# Editing a nanobody against a Bradyrhizobium DUF6894 protein

The nanobody covered a largely hydrophobic surface where helices met strands and loops on its target, a DUF6894 domain-containing protein from Bradyrhizobium. Charged side chains dotted the helical side. None of these binders was made or assayed, so all structures and outcomes are computed.

Target sequence: MPLYFFRIRNGRYSGCADQASEFADRDLAWKEMTNVCADMAAGIARKLQENSEWNMELLDEAKEPVFRIRITSETFE

Starting nanobody: QLQLVESGGGLVQAGGSLRLSCTASGRTSVMGWFRQGPGKEREFVASIVISFNPPYYADSVKGRFTISRDNAKNTLYLQMNSLKSEDTAVYYCAKGFYLVDDDTGEPVFEADVWGKGTRVTVSS

In silico complex, binder last:
């Protein structure tokens, strides 16, 4: 079964979890990722600063990103 | 409305162990524990993203405390070993989300729903 490493970061790169998560397939991993994001979304929205970003990622066994959800804020003149 | 109910607190001797439980009334994926000692502010203890990752711990409890989840019972646990007098506090279960610390780049757990708390007293 595929293994994925979970990471939350801003624009600044941070390390990922040492332990992987196992899913039956790629679609199940994505679905659960969206469920977890939805569970956090209201809190993130209240705290997101202007012109900033929040990233939630799953990485493969080579530590390469396979999924990313990015929440950003932008202000314009 | 989501409700969180803690249990398992009590009196225990230093060096001892205690297991706290938190039952959630609905599905939540991002949970943690905080504590508030006498005359102190509430402080982070541990957090977990139930489906994806290893837990996060405050430095003061790392290696002694373990956060875990029983998905079948919808219950969050905190196993506390090698207890010290400074662990005396009211322990709160929380549901929340992760932000990122601007200075360190590390995830930081922010609570938005709290339980009522369970008291742990560690005697010498």
């Amino acid at each position: 079964m595929p293994l994925y490493f979970f990471r939350i970061r801003n624009g600044r790169y941070s390390g990922c979890a040492d332990q992987a998560s196992e899913f039956a397939d790629r679609d199940l991993a994505w679905k659960e990722m969206t469920n977890v994001c939805a569970d956090m979304a209201a809190g993130i929205a209240r705290k997101l600063q202007e012109n900033s970003e929040w990233n939630m990622e799953l990485l493969d066994e080579a530590k390469e990103p396979v999924f990313r959800i990015r929440i950003t804020s932008e202000t314009f003149e | 409305q989501l409700q969180l109910v803690e249990s398992g607190g009590g009196l225990v001797q230093a060096g001892g162990s205690l297991r706290l439980s938190c039952t959630a009334s609905g599905r939540t994926s991002v949970m943690g524990w905080f504590r508030q000692g006498p005359g102190k502010e509430r402080e982070f203890v541990a957090s977990i993203v139930i489906s994806f990752n290893p837990p996060y711990y405050a430095d003061s409890v790392k290696g002694r405390f373990t956060i875990s989840r029983d998905n079948a019972k919808n219950t969050l646990y905190l196993q506390m070993n090698s207890l010290k007098s400074e662990d005396t506090a009211v322990y709160y279960c929380a549901k929340g989300f992760y932000l990122v610390d601007d200075d360190t780049g590390e995830p930081v757990f922010e609570a938005d729903v709290w339980g009522k708390g369970t008291r742990v007293t560690v005697s010498s």

Residues are numbered sequentially along each chain, without an antibody numbering scheme. Each candidate was compared with the parent sequence, the best design up to that point.

## Methionine in place of Phe52

The binder's Phe52 sat among target Phe6, Phe23, Glu32, Met33, Val36 and Leu58, with a backbone hydrogen bond to Ser21. Predicted affinity was essentially unchanged, and the parent sequence stayed. Methionine touched only target Phe6 and Val36, and binder Arg27 lost its salt bridge to target Glu32. A flexible hydrophobic side chain apparently sufficed here.

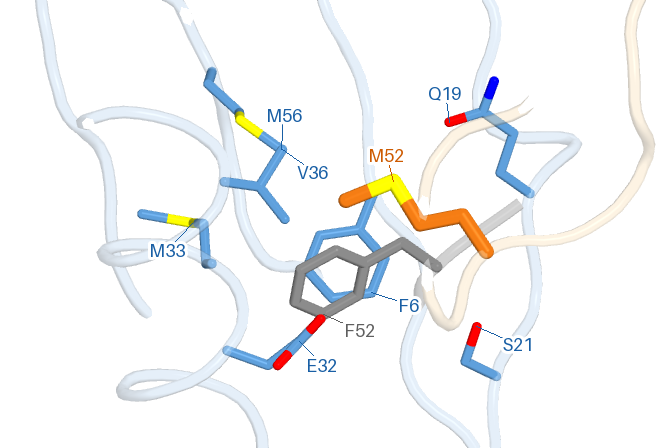
Methionine (orange) in place of Phe52 (gray), with target residues in blue, including Phe6, Met33 and Val36. Only one of the repeated predictions is pictured each time, with dashes for its possible hydrogen bonds; the text follows the consensus of the predictions, so the two can differ.

## Proline in place of Tyr98

Binder Tyr98 lay against target Ile8 and Met40 and made a backbone hydrogen bond to Trp54. Predicted affinity decreased sharply, and the edit was dropped. The candidate could not be placed reliably on the target. Proline restricts the backbone and lacks an amide hydrogen, so it may have disrupted the loop.

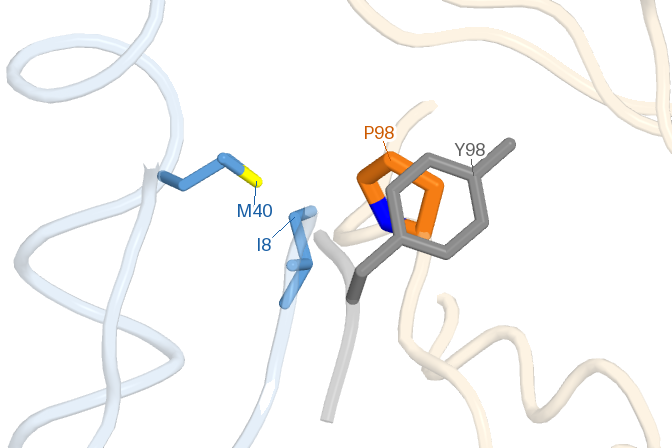
Proline in place of Tyr98, overlaid on the parent's pose beside target Ile8 and Met40.

## Leucine in place of Phe97

Binder Phe97 rested on the target's helical Met40, Gly43, Ile44 and Lys47. The edit was predicted to diminish binding and was set aside. Leucine kept these contacts except Lys47, suggesting that it covered the helix less fully. Elsewhere, binder Arg27 gained a salt bridge to target Asp39, while binder Phe52 lost its bond to target Ser21.

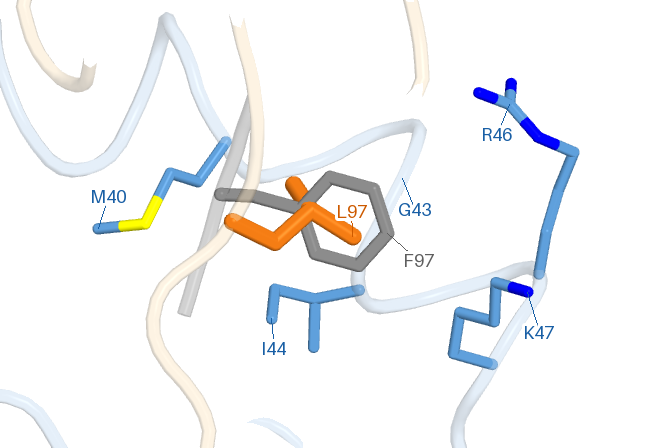
Leucine in place of Phe97, with target Met40, Gly43, Ile44 and Lys47.

## Leucine in place of Pro54, phenylalanine in place of Leu99, aspartate in place of Glu106

Binder Pro54 touched target Ala17 and Gln19, Leu99 touched target Lys47, and Glu106 had no lasting contact. Predicted affinity increased, making this candidate the parent sequence. Leu54 added target Phe6, and Phe99 added target Leu48 and Trp54, although binder Tyr98 left target Ile8. Broader hydrophobic contact probably helped, but no single edit could be credited.

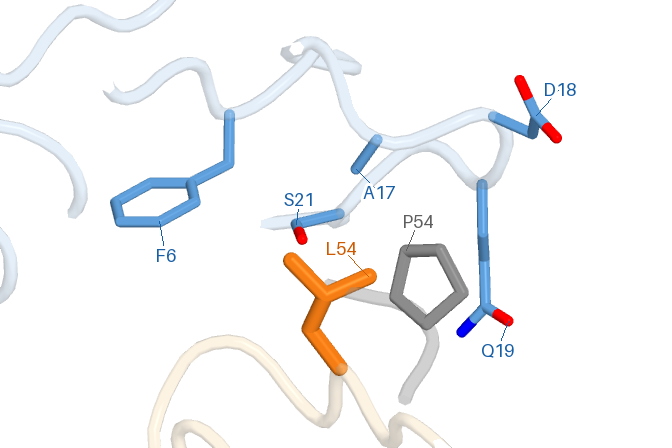
Leucine in place of Pro54, with target Phe6, Ala17 and Gln19.

## Isoleucine in place of Val49

In the new parent sequence, binder Val49 touched target Val36. The candidate was superior by the score and was carried forward. Isoleucine reached both Phe6 and Val36 of the target, and binder Tyr98 regained target Ile8. The extra carbon likely filled a gap between strand and helix.

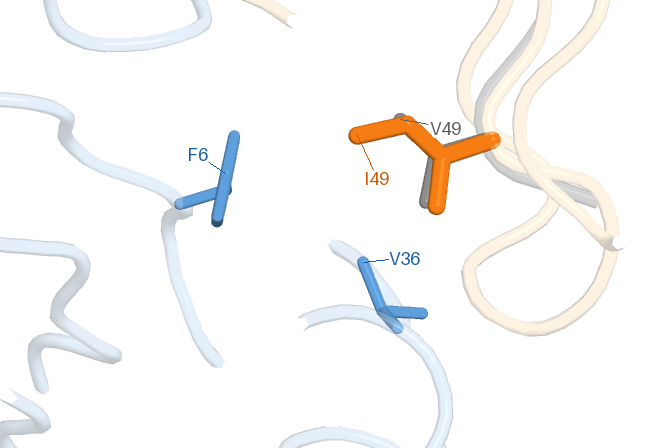
Isoleucine in place of Val49, with target Phe6 and Val36.

## Valine in place of Ile49, phenylalanine in place of Tyr98, tyrosine in place of Phe99

Binder Ile49 touched target Phe6 and Val36; Tyr98 met target Ile8, Met40 and Trp54; and Phe99 now lay against target Asn10, Ile44, Lys47 and Trp54. Together the edits were predicted to diminish binding greatly, and none was kept. Val49 held the same partners, but Phe98 touched target Ile8, Tyr13 and Trp54 without the hydrogen bond, and Tyr99 retained only target Lys47. Backbone bonds to target Gln19 and Ser21 also vanished. These losses may have added up.

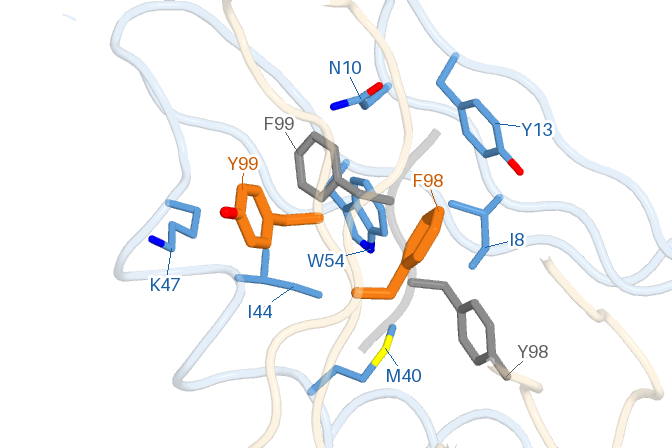
Phenylalanine in place of Tyr98 and tyrosine in place of Phe99, with target Ile8, Met40, Lys47 and Trp54.

## Alanine in place of Val30, aspartate in place of Asn53, tyrosine in place of Glu110

Binder Val30 touched target Met40, Asn53 made a backbone hydrogen bond to target Gln19, and Glu110 formed a salt bridge with target Lys47. Inferior by the score, the candidate was discarded. Asp53 preserved its bond, but Ala30 only grazed the methionine, and Tyr110 met the lysine without pairing charges. Either loss could have contributed.

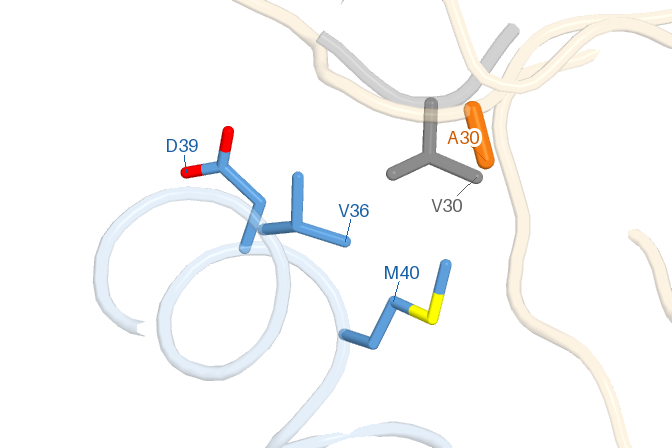
Alanine in place of Val30, with target Val36, Asp39 and Met40.

## Phenylalanine in place of Tyr98

This edit removed just the hydroxyl from binder Tyr98, which contacted target Ile8, Met40 and Trp54. Predicted affinity decreased steeply, so tyrosine stayed. The ring still touched target Ile8 and Met40, but the backbone hydrogen bond to Trp54 was gone. The hydroxyl may have favored a loop geometry that allowed this bond.

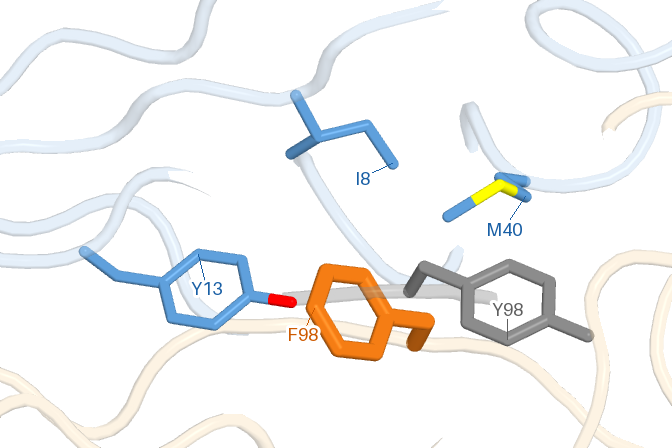
Phenylalanine in place of Tyr98, with target Ile8, Tyr13 and Met40.

## Methionine in place of Val30

Binder Val30 leaned on target Met40. The candidate was far inferior by the score and was dropped. Met30 found no stable partner, and the nanobody shifted, gaining contacts with target Ile8, Tyr13 and Cys16 but losing backbone bonds to Gln19 and Ser21. The longer side chain probably did not fit.

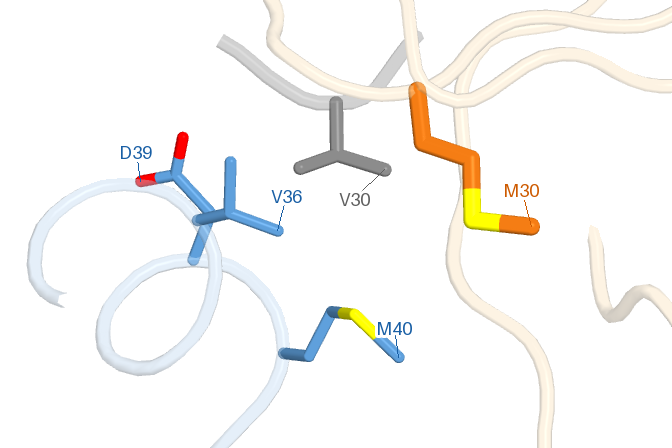
Methionine in place of Val30, with target Val36, Asp39 and Met40.

## Threonine in place of Phe97

The ring of binder Phe97 spanned the target helix from Met40 to Lys47. A large decrease in predicted affinity ruled the edit out. Threonine touched only target Gly43, and in the shifted pose binder Ile49 left target Phe6 and Val36. A small polar side chain seemed unable to anchor this patch.

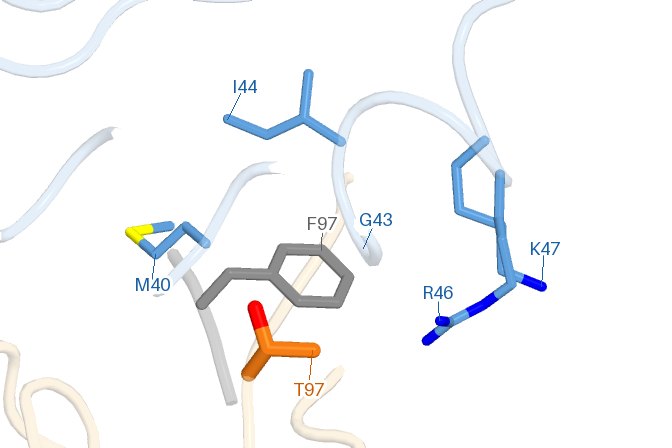
Threonine in place of Phe97, with target Met40, Gly43, Ile44 and Lys47.

## Tyrosine in place of Lys95

Binder Lys95 donated a hydrogen bond to the backbone of target Asp39. Predicted affinity held about level, and the parent sequence was retained. Tyrosine made no persistent target contact, suggesting that the bond contributed little.

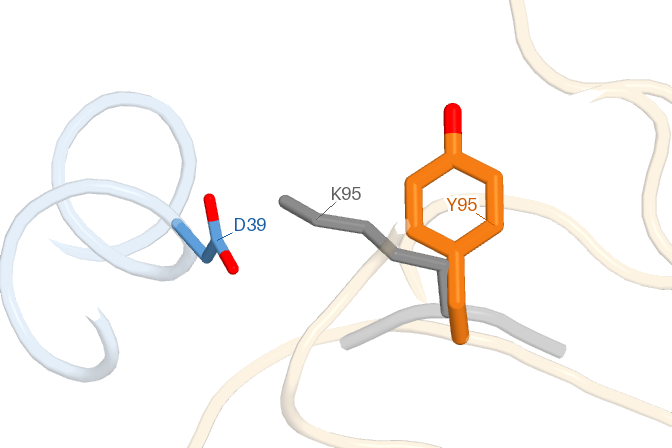
Tyrosine in place of Lys95, with target Asp39.

## Lysine in place of Phe52

Binder Phe52 occupied the pocket around target Phe6, Phe23, Met33, Val36 and Leu58. The edit was predicted to diminish binding severely and was rejected. Lysine touched only target Ser21, and neighboring binder residues lost contacts with target Glu32 and Gln19. Since methionine was tolerated, the likely problem was the cost of burying a charge.

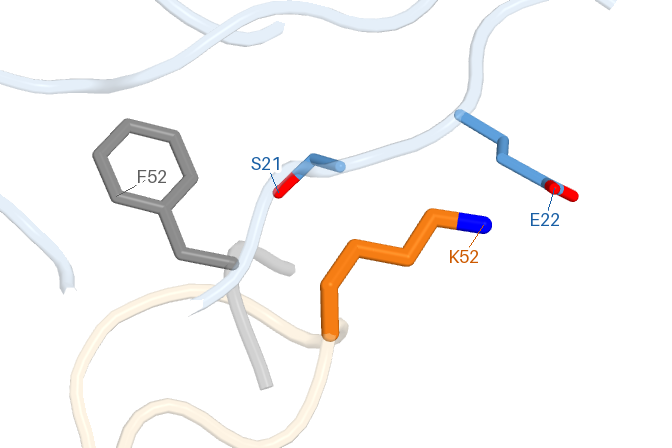
Lysine in place of Phe52, with the parent overlaid on the new pose near target Ser21 and Glu22.

## Arginine in place of Phe52, serine in place of Lys95, glutamate in place of Gly105

Binder Phe52 filled that same pocket, Lys95 bonded to target Asp39, and Gly105 brushed target Ser14 and Gly15. Far inferior by the score, the candidate went no further. No reliable pose emerged. A charge at position 52 was a plausible cause, given the lysine result, but the edits could not be separated.

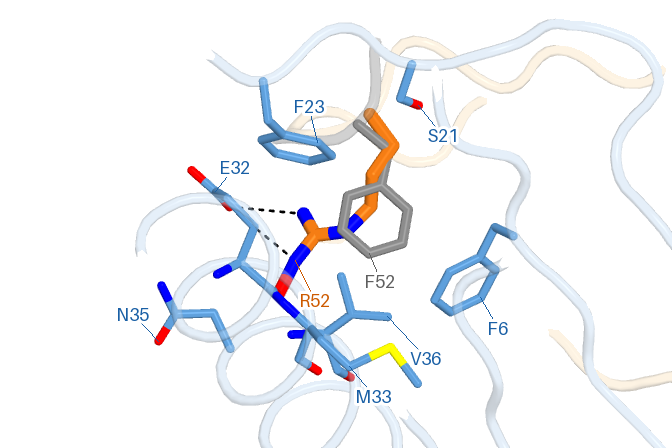
Arginine in place of Phe52, with target Phe6, Phe23, Met33 and Val36.

## Valine in place of Thr28, leucine in place of Tyr98, arginine in place of Phe99

Binder Thr28 grazed target Asp39; Tyr98 met target Ile8, Met40 and Trp54; and Phe99 touched target Asn10, Ile44, Lys47 and Trp54. Predicted affinity decreased, and the parent sequence stood. Val28 remained peripheral, while Leu98 kept tyrosine's contacts, hydrogen bond included, and added target Phe6. Arg99 only skimmed target Ile8 and Trp54, and binder Glu110 lost its salt bridge to target Lys47. Arginine may have been ill suited to a hydrophobic patch beside a lysine.

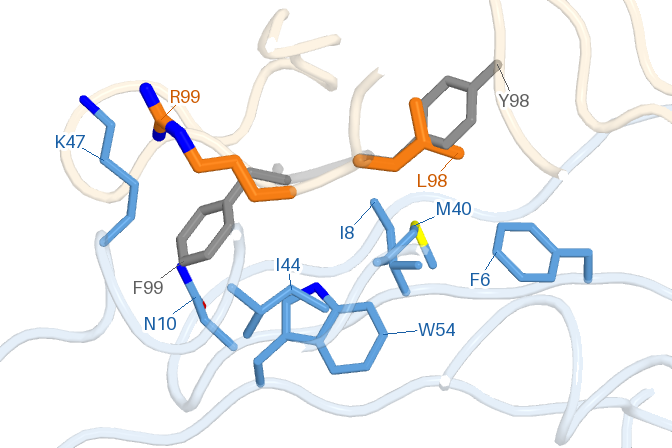
Leucine in place of Tyr98 and arginine in place of Phe99, with target Ile8, Met40, Lys47 and Trp54.

## Serine in place of Asn53, asparagine in place of Gly96, serine in place of Phe97

Binder Asn53 bonded to target Gln19, Gly96 lightly touched target Asp39 and Met40, and Phe97 covered the target helix. The combination was predicted to diminish binding heavily and was abandoned. The pose moved, leaving both serines with marginal contacts and Asn96 with no steady partner. Losing the ring probably mattered, as with threonine, though the other edits may have contributed.

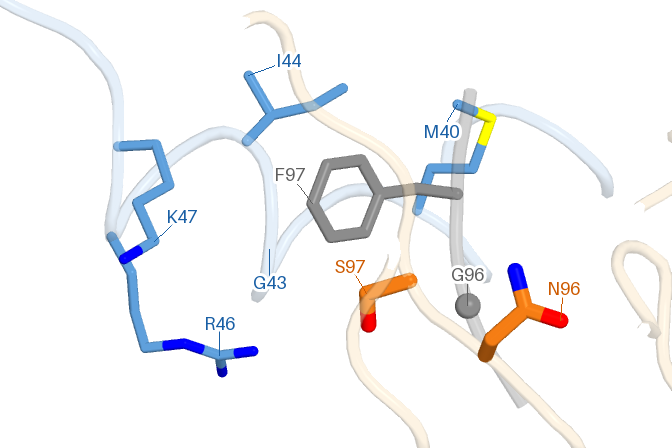
Serine in place of Phe97 and asparagine in place of Gly96, with target Met40, Gly43 and Arg46.

## Isoleucine in place of Pro107

Binder Pro107 lay against target Gly15. The edit was predicted to boost binding and was kept. Isoleucine covered both Gly15 and Cys16 of the target, although binder Phe99 lost target Trp54 and binder Val100 lost target Asn10. Better coverage of this strand presumably outweighed those losses.

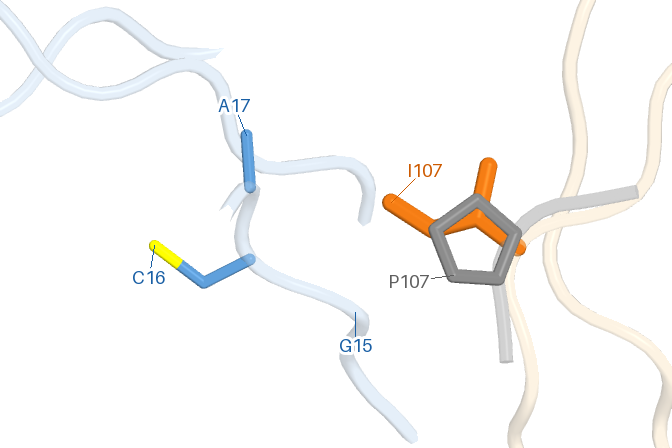
Isoleucine in place of Pro107, with target Gly15, Cys16 and Ala17.

## The resulting design

That candidate was the best overall, far superior to the start by the score. It carried isoleucine in place of Val49, leucine in place of Pro54, phenylalanine in place of Leu99, aspartate in place of Glu106 and isoleucine in place of Pro107. Its interface was predicted with confidence.

Final nanobody: QLQLVESGGGLVQAGGSLRLSCTASGRTSVMGWFRQGPGKEREFVASIIISFNLPYYADSVKGRFTISRDNAKNTLYLQMNSLKSEDTAVYYCAKGFYFVDDDTGDIVFEADVWGKGTRVTVSS

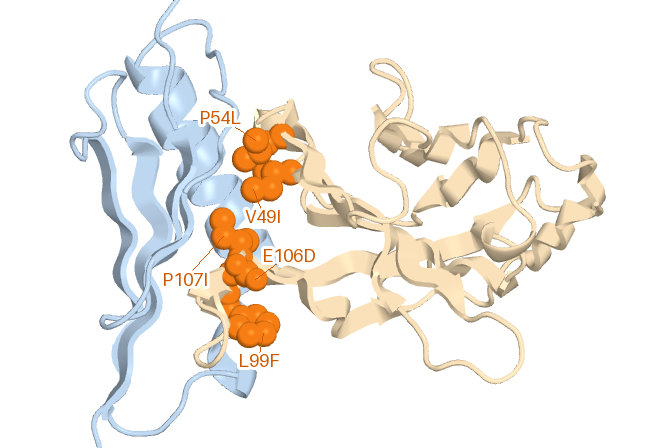
The final complex, with the target pale blue, the binder pale orange and side chains that differ from the start as orange spheres.

## What this target wants from a binder

The predictions favored uncharged, hydrophobic anchors: phenylalanine or methionine at binder position 52, near target Phe6 and Val36, and a broad phenylalanine ring at 97, across the target helix. Position 98 favored tyrosine with its backbone hydrogen bond to target Trp54. Leucine also kept that bond, but appeared only in an inferior combination. At position 30, compact valine suited target Met40.

Around these anchors, the predictions rewarded added hydrophobic reach from isoleucine at binder positions 49 and 107. Leu54 and Phe99 were supported only as a group with Asp106. The salt bridge from binder Glu110 to target Lys47 may be worth keeping, whereas binder Lys95 appeared replaceable.

The predictions argued against positive charge at binder position 52, smaller or polar side chains at 97, proline or phenylalanine at 98, methionine at 30 and, less certainly, arginine at 99.